# Gripping a Mixed Surface: A Nanobody Against a YhcG Domain

How does one small protein grip a surface that is greasy at one step and charged at the next? That was the problem posed by this site on the YhcG N-terminal domain-containing protein from Variovorax sp. PBS-H4. Its helices offered hydrophobic L44, Y48, M95, F98 and V101, with F102 and L112 in nearby loops. Among them sat the amides N41, N91 and Q97 and the arginines R94 and R111. A binder had to cover the grease without stranding the polar groups.

The binder was a nanobody, which meets its target mainly through three loops: CDR1, CDR2 and CDR3. Structures and binding outcomes here were all computed; none was measured in a laboratory. Each variant's mutations were made together on the current lead, which was replaced only by a variant predicted to bind better. Numbering runs sequentially along each chain.

The target, possibly one domain of the full protein: MATRKSPVSRKSQKPIGAQALVDDIRSLIADARLHVATTANATLTLLYWRVGQRIRTEVLGGDRAEYGEQIVVTLSRQLSAEHGSGFSDKNLRRMIQFAEVFPDEKIFAHRLCFSYEP

The starting nanobody, our first current lead: EVQLLESGGGLVQPGGSLRLSCAASGRTDDILIMAWFRQAPGKERELVSEILWFGATNYADSVKGRFTISRDNSKNTLYLQMNSLKPEDTAVYYCNAFVGRGRGYYDYWGQGTLVTVSS

The two are predicted to dock like this:
């Protein structure tokens, strides 16, 4: 009653279709996850740079270091309540330094091997 | 001042793995970026991978999918896990710390650790 199927009718020893499909789908999933992680990193990096830059321009408008201190404390309190510890006092100060050392996008993209897409 | 000390280099066969470490000490609070660079004989020093203070990472195209950068903040230690190593990965690997202070910035470098990938 049961008939055994012949081996693959071609000479090649290719993977059987179900396993090849699984492998193809694994590759699609891995590529998508890498793309999401890469995009999230780039977006967060640019956000932090822009936050730092905006604070820098506010502080440059004032002549006193005390103004910069008060701005950071005020922002940390308000933004941490809304968005969590990513906007702590310490992190905001690092964003300011980040914008100071990379004063425009071309400079920070070059330093960080950042691919710029047209 | 920041001091960086690399370790973990050595001789490995193609397809093998190594894990590099970089211990950071001194004034580490102001580090914005930690990175691995490499320099092969007769070539320019090139960026391999970097990690920003908030955890974002970047990789050179030549090492994507094979190398993984990570950091243990409790130990002030940077790592580079290198898998599927190729002869073209042969180089001295340098740890780098990029520090922003005031209107200036500073690069601090380790002494390097040699990685040789050869049959």
């Amino acid at each position: 009653m049961a008939t055994r199927k012949s081996p693959v009718s071609r000479k090649s020893q290719k993977p059987i279709g179900a396993q090849a499909l699984v492998d193809d789908i694994r590759s699609l999933i891995a590529d998508a996850r890498l793309h999401v992680a890469t995009t999230a990193n780039a977006t967060l990096t640019l956000l932090y740079w822009r936050v730092g830059q905006r604070i820098r321009t506010e502080v440059l408008g004032g002549d006193r270091a005390e103004y910069g201190e008060q701005i950071v404390v005020t922002l940390s309190r308000q933004l941490s309540a809304e968005h969590g510890s990513g906007f702590s006092d310490k992190n905001l100060r690092r964003m300011i330094q980040f914008a100071e050392v990379f004063p425009d996008e071309k400079i920070f993209a070059h330093r960080l091997c950042f691919s710029y897409e047209p | 001042e920041v001091q960086l000390l690399e370790s973990g280099g050595g001789l490995v066969q193609p397809g093998g793995s190594l894990r590099l470490s970089c211990a950071a000490s001194g004034r580490t609070d102001d580090i914005l970026i930690m990175a691995w660079f490499r320099q092969a004989p007769g070539k320019e020093r090139e960026l391999v991978s970097e990690i920003l203070w908030f955890g974002a990472t970047n990789y050179a195209d030549s090492v994507k999918g094979r190398f993984t950068i990570s950091r243990d903040n409790s130990k002030n230690t940077l790592y580079l896990q290198m898998n599927s190593l190729k002869p073209e990965d042969t180089a001295v690997y340098y740890c780098n710390a990029f520090v922003g202070r005031g209107r200036g910035y500073y690069d601090y470098w380790g002494q390097g650790t040699l990685v040789t990938v050869s049959s």

## Between the arginine ridge and the hydrophobic groove

The first variant combined D29W in CDR1 with G100A and G102V in CDR3. Seemingly, its predicted affinity for the target was far lower than the current lead's. In the lead, the backbones of D29 and G102 had hydrogen-bonded to target R94 and Q97, and G100 had sat at the fringe of target Q97 and V101. The variant gave no trustworthy pose, so the fate of those contacts was unknown. The combined added bulk may have been hard to fit.

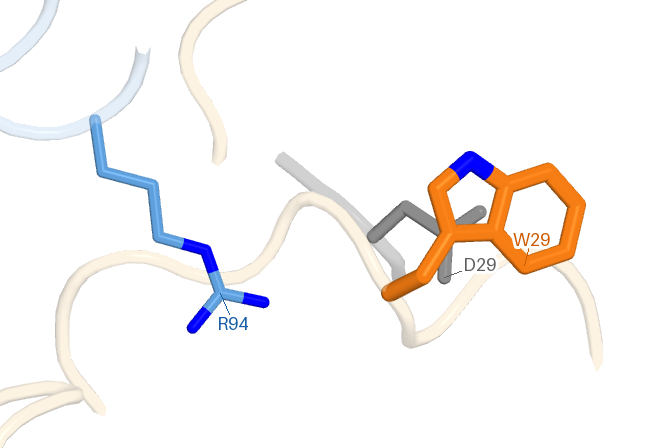
Close-up of D29W near target R94, with the old side chain in gray, the new one in orange and the target residue in blue. Here and below, any dashes link polar atoms that lie close in one sampled model; the discussion ignores those that don't recur across predictions.

Next came L52F and A56I in CDR2, with G104S in CDR3. On this prediction, the three together would make binding weaker. L52 had rested against target F98 and L112, A56 against target N41, and G104 had only grazed target V101. Again the model could not place the variant reliably. A56I may have contributed, since it offered more grease to a polar amide, but nothing isolated it.

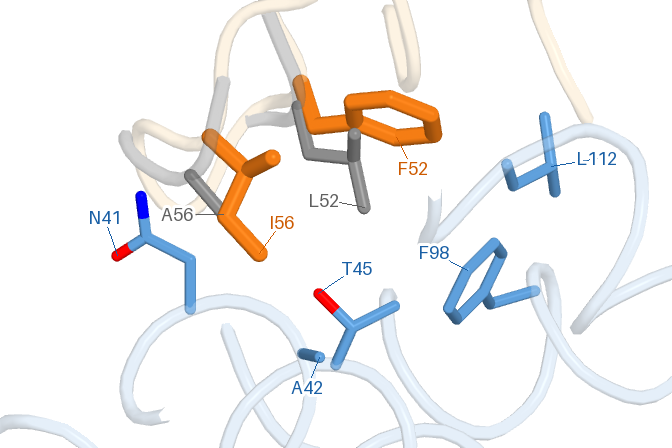
Close-up of L52F and A56I, with target residues N41, A42, T45, F98 and L112.

W53L and F54V in CDR2 then joined F98S in CDR3. The predicted effect on target engagement was a large reduction relative to the current lead. W53 had hydrogen-bonded to target N91 and covered R94, M95 and F98; F54 had filled a spot beside target L44, T45 and Y48; the binder's F98 had leaned on target V101 and F102. No dependable pose emerged, but all three mutations removed an aromatic ring, and that shared loss of surface is a plausible cause.

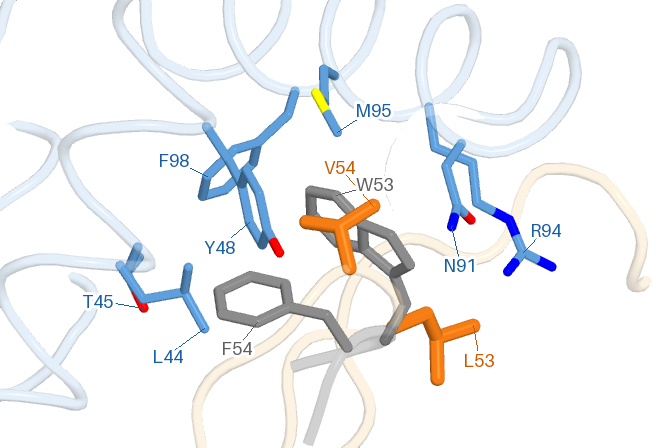
Close-up of W53L and F54V, with target residues L44, T45, Y48, N91, R94, M95 and F98.

The following variant carried D29N and L32N in CDR1 and G100N in CDR3. Seemingly, its predicted affinity was far lower than the current lead's. D29 had used its backbone to bond target R94, L32 had lain across target R94 and Q97, and G100 had made only fringe contact. The new contacts could not be modelled with confidence. Trading leucine's greasy side chain for a polar one may have cost packing, though the mutations were not separated.

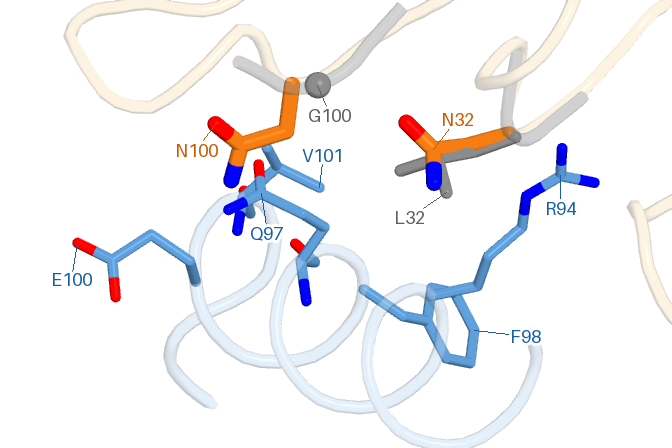
Close-up of L32N and G100N, with the variant laid onto the earlier design's pose and target residues R94, Q97, F98, E100 and V101.

L52G and F54L in CDR2 were paired with G100P in CDR3. On this prediction, the combination would make binding much weaker. L52 had covered target F98 and L112, and F54 had covered L44, T45 and Y48. The variant's pose was too uncertain to read, but glycine has no side chain with which to replace leucine's packing, a likely part of the loss.

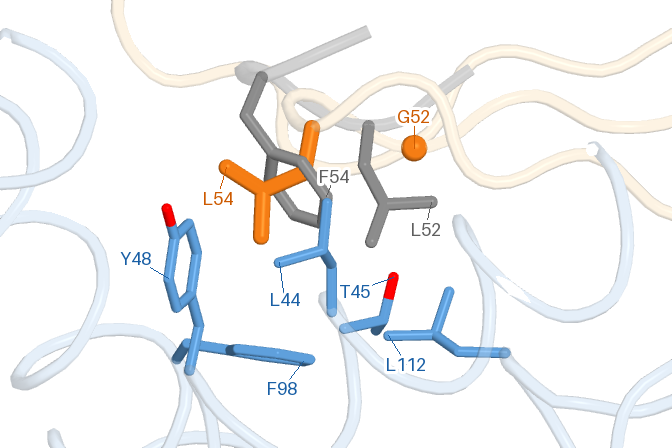
Close-up of L52G and F54L, with target residues L44, T45, Y48, F98 and L112.

F54N in CDR2 was then tried with F98V and G104I in CDR3. The predicted effect on target engagement was again a large reduction relative to the current lead. F54's neighbors on the target were L44, T45 and Y48; the binder's F98 faced V101 and F102, and G104 skimmed V101. With no reliable pose, only inference remained: asparagine was probably too polar for F54's largely hydrophobic setting.

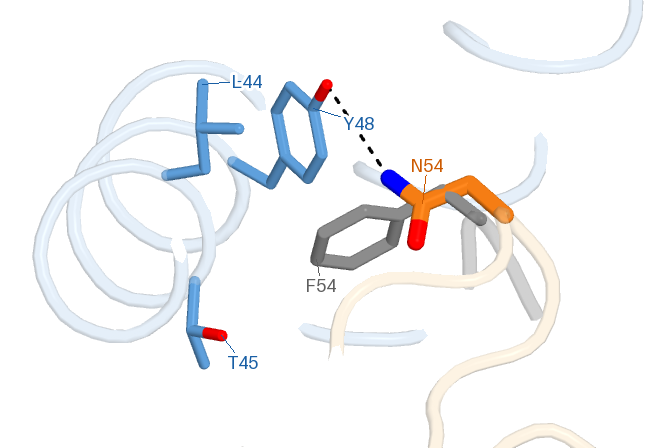
Close-up of F54N, with target residues L44, T45 and Y48.

## Around V101, F102 and R111

The next variant held L52H and N58F in CDR2 and F98Y in CDR3. Seemingly, its predicted affinity was about the same as the current lead's, which stayed in place. H52 kept target F98 but lost L112. N58 had used its side chain to bond the backbone of target L112; F58 instead lay against N41, A42 and F114. Y98 kept target V101 and F102 and added packing and a hydrogen bond to R111, while G102's backbone bond to target Q97 disappeared. Gains and losses may simply have offset each other.

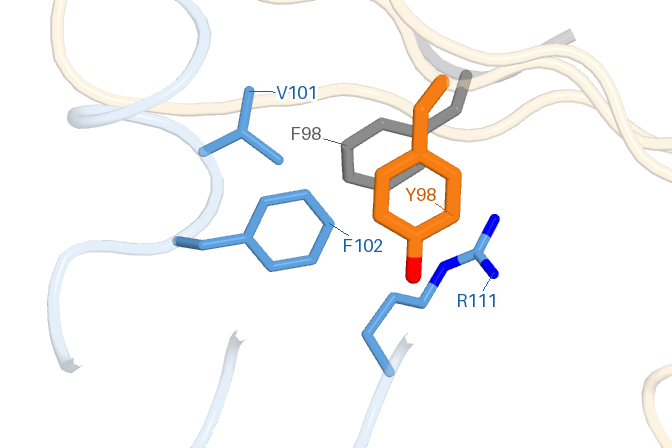
Close-up of F98Y, with target residues V101, F102 and R111.

I33L in CDR1 came with R103L and G104A in CDR3. On this prediction, the three would make binding weaker. I33 had nestled against target F102 and L112, R103 had brushed target E100, and G104 had brushed V101. The variant's own contacts could not be resolved. R103L removed a positive charge near acidic E100, which may have hurt, but the trio cannot be untangled.

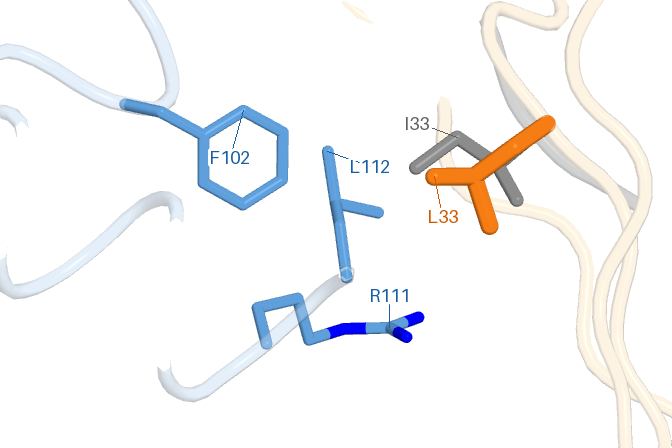
Close-up of I33L, with target residues F102, R111 and L112.

L32F in CDR1 was combined with F98L and G104S in CDR3. The predicted effect on target engagement was negligible relative to the current lead, which again stood. F32 kept target R94 but exchanged Q97 for V101. L98 kept target F102 and lost V101, while S104 held no lasting contact. Leucine is still hydrophobic, which may be why the smaller side chain was tolerated.

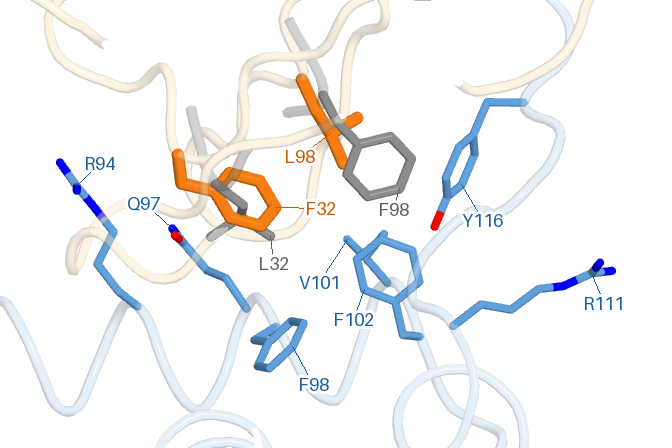
Close-up of L32F and F98L, with target residues R94, Q97, F98, V101, F102, R111 and Y116.

A35D, at the end of CDR1, was made with G100P and G104S in CDR3. Seemingly, this variant's predicted affinity was higher than the current lead's, so it became the new lead. A35 had touched nothing steadily; D35 formed a salt bridge with target R111. P100 rested on target Q97, and S104 still only skimmed V101. Elsewhere, T57 gained a hydrogen bond to target N41 and N58 met F114. L32 moved from target Q97 to F98, and G102 lost its backbone bond to Q97. The new pairing of opposite charges probably helped, though it was not tested alone.

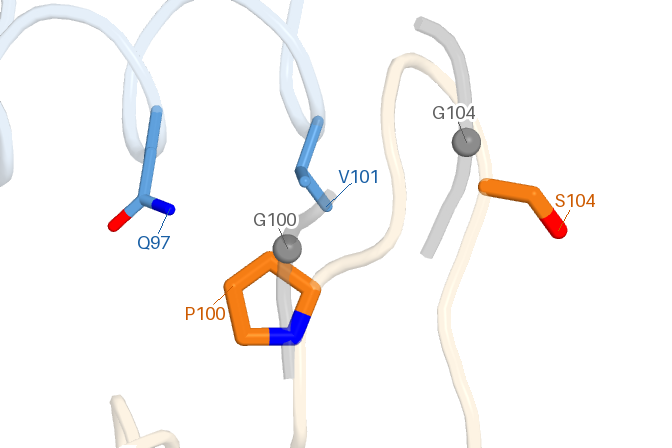
Close-up of G100P and G104S, with target residues Q97 and V101.

On that lead, L52F and Y59D in CDR2 were joined by F98L in CDR3. On this prediction, the three would make binding stronger, and they were carried forward. L52 had by now touched only target L112; F52 reached T45, F98 and L112. Y59 had grazed target C113, and D59 held nothing steady. L98 only skimmed target V101 and F102, where the binder's F98 had also covered R111. E50 and N58 lost their packing on target L112 and F114. The larger aromatic surface at 52 may have outweighed those losses.

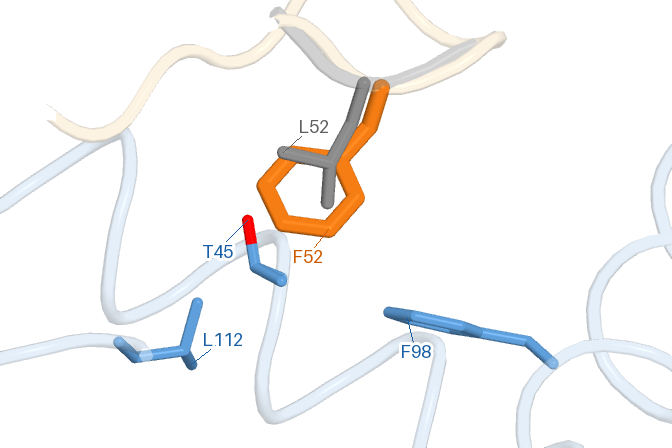
Close-up of L52F, with target residues T45, F98 and L112.

## Facing N91 and N41

Now CDR2 took W53A, T57I and D59Y together. The predicted effect on target engagement was a reduction relative to the current lead. W53 had bonded target N91 and covered R94, M95 and F98; A53 kept only F98. I57 lost T57's bond to target N41 and brushed T38, while Y59 brushed S115. F54 also left target L44, and A56 left N41. F52 and L32 picked up target R111 and V101, but these gains probably could not replace tryptophan's broad surface.

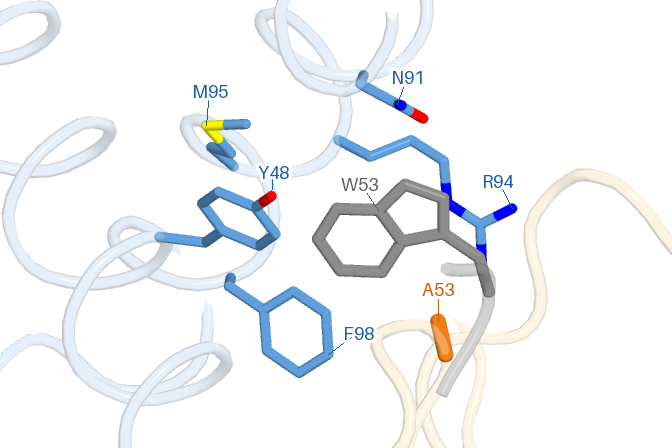
Close-up of W53A, with target residues Y48, N91, R94, M95 and F98.

W53F and A56I were then tested with D59Y, all in CDR2. Seemingly, this variant's predicted affinity was far lower than the current lead's. F53 still covered target R94, M95 and F98 but lost the bond to N91, which phenylalanine's side chain cannot make. I56 gained target L44 and Y48 beside N41. Meanwhile F54 swapped target L44 for F98, T57 lost its bond to N41, and Y59 found no steady partner.

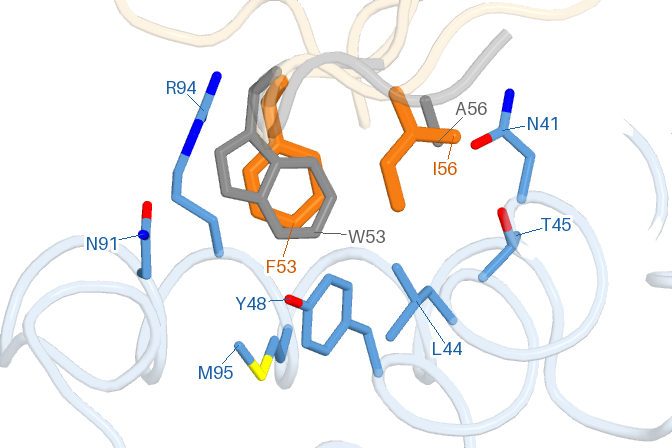
Close-up of W53F and A56I, with target residues N41, L44, T45, Y48, N91, R94 and M95.

D35A in CDR1 was grouped with W53F and A56V in CDR2. On this prediction, the combination would make binding weaker. A35 gave up the salt bridge to target R111. F53 kept the tryptophan's packing and lay against N91, but without the hydrogen bond. V56 added target L44 to N41, just as F54 left L44 for F98. Losing two polar interactions at once was a likely cost.

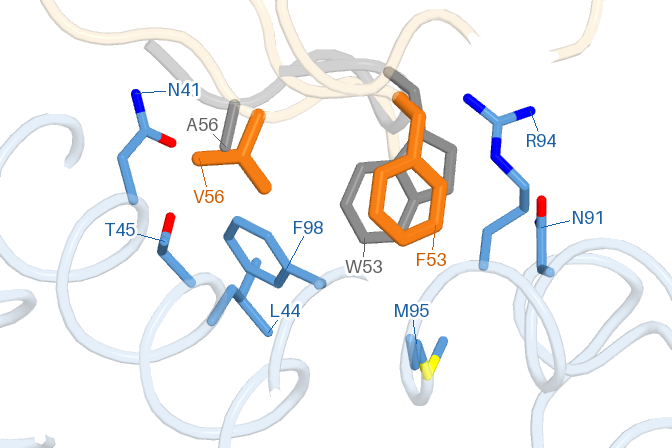
Close-up of W53F and A56V, with target residues N41, L44, T45, N91, R94, M95 and F98.

D35V in CDR1, A56L in CDR2 and R103K in CDR3 came next. The predicted effect on target engagement was a reduction relative to the current lead. V35 merely grazed target R111, while K103 kept arginine's slight contact with E100 and V101. L56 gained target L44, but F54 lost it and T57 lost N41; K64 picked up T38. Valine cannot form the salt bridge that D35 had made, a plausible part of the decline.

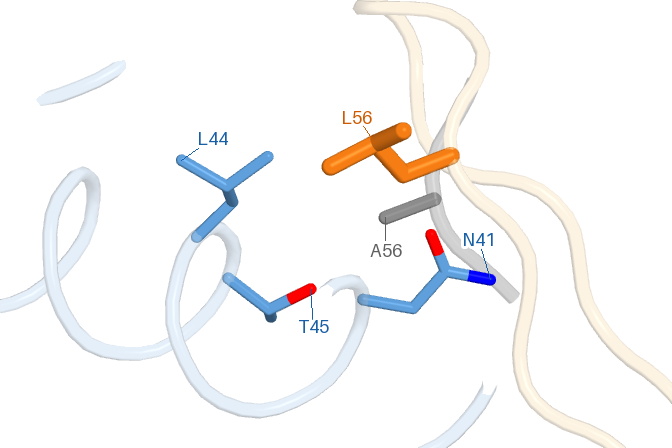
Close-up of A56L, with target residues N41, L44 and T45.

## From T45 across to V101

F54Y in CDR2 was combined with L98S and Y105L in CDR3. Seemingly, the variant's predicted affinity was far lower than the current lead's. Y54 kept target L44, T45 and Y48 and even added a hydrogen bond to T45. L105 held target V101 and gained F102, but S98 lost its predecessor's light touch on both, and F52 lost T45. These contacts do not explain so large a drop.

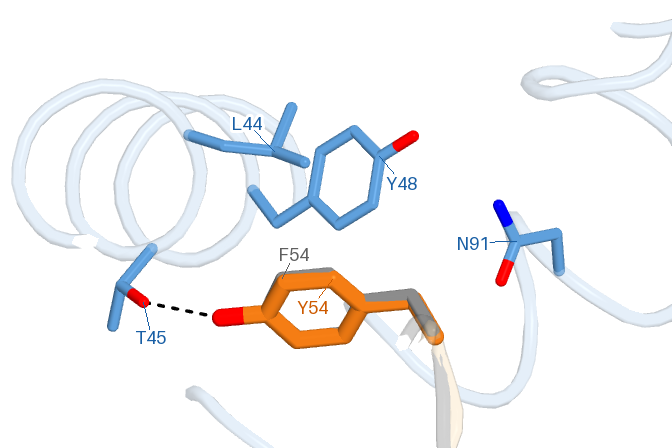
Close-up of F54Y, with target residues L44, T45, Y48 and N91.

D30G and D35Q in CDR1 were made with Y105K in CDR3. On this prediction, the three would make binding stronger, and the variant became the current lead. G30 skimmed target R94 much as D30 had. Q35 gave up the salt bridge and only grazed target R111. K105 kept Y105's packing on target V101 and added F102; lysine's long hydrocarbon stem suits such a surface. Why losing D35's salt bridge did no net harm is not clear from the contacts, though E50 still paired with R111.

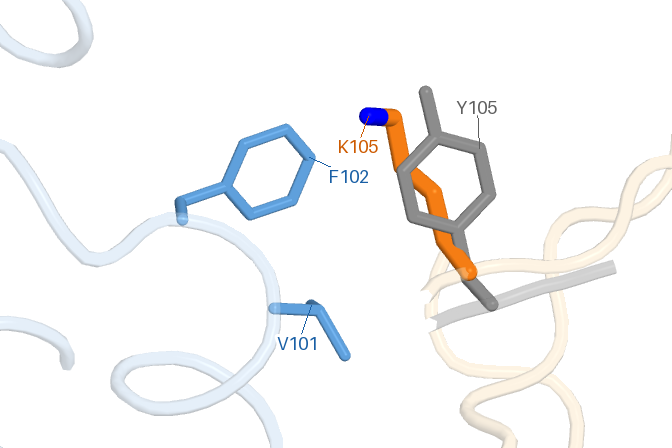
Close-up of Y105K, with target residues V101 and F102.

That lead was the overall best, predicted to bind far more strongly than the starting design, through a confidently modelled interface. It differed from the start by D30G, A35Q, L52F, Y59D, F98L, G100P, G104S and Y105K.

The final nanobody: EVQLLESGGGLVQPGGSLRLSCAASGRTDGILIMQWFRQAPGKERELVSEIFWFGATNDADSVKGRFTISRDNSKNTLYLQMNSLKPEDTAVYYCNALVPRGRSKYDYWGQGTLVTVSS

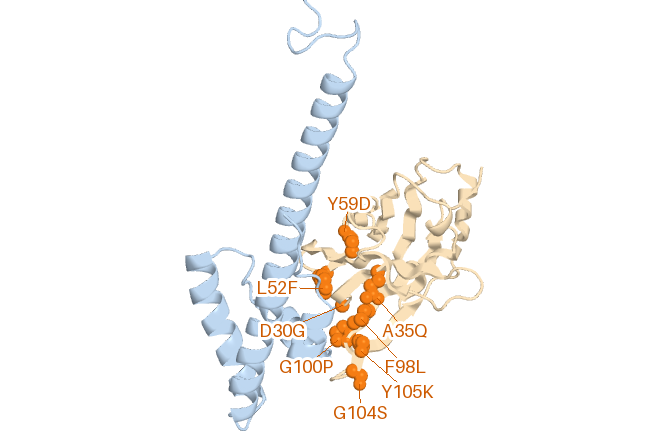
The whole final complex, with the target in pale blue, the binder in pale orange and the side chains that differ from the start as orange spheres.

## What this target wants from a binder

The predictions favor a CDR2 built around aromatics. Position 53 wants tryptophan, which covers target R94, M95 and F98 while bonding N91; leucine, alanine and phenylalanine all appeared in weaker variants. Position 54 wants phenylalanine against target L44, T45 and Y48, since valine, leucine, asparagine and tyrosine all came with large losses. Phenylalanine also suits 52, although it once appeared in a weaker combination.

Beside them, small A56 and polar T57 suit target N41. Isoleucine, valine and leucine at 56 each accompanied a decline, always with other mutations. In CDR1, the predictions favor keeping D29, whose backbone bonds target R94, and hydrophobic I33 near F102.

Target R111 rewards an acidic partner such as E50, which was never varied. At 35, aspartate and then glutamine arrived with gains, while alanine and valine in place of aspartate did not. In CDR3, lysine at 105 suits target V101 and F102. Leucine works at 98, where serine twice came with large losses, and proline is acceptable at 100 despite one poor combination. One caution remains: R103 lies near target R56, a like charge, yet neither leucine nor lysine there came with a gain.

Because mutations came in groups, these are leanings, not proofs. What to avoid, on these predictions, is trimming the CDR2 aromatics, crowding N41 with grease, or putting serine at 98.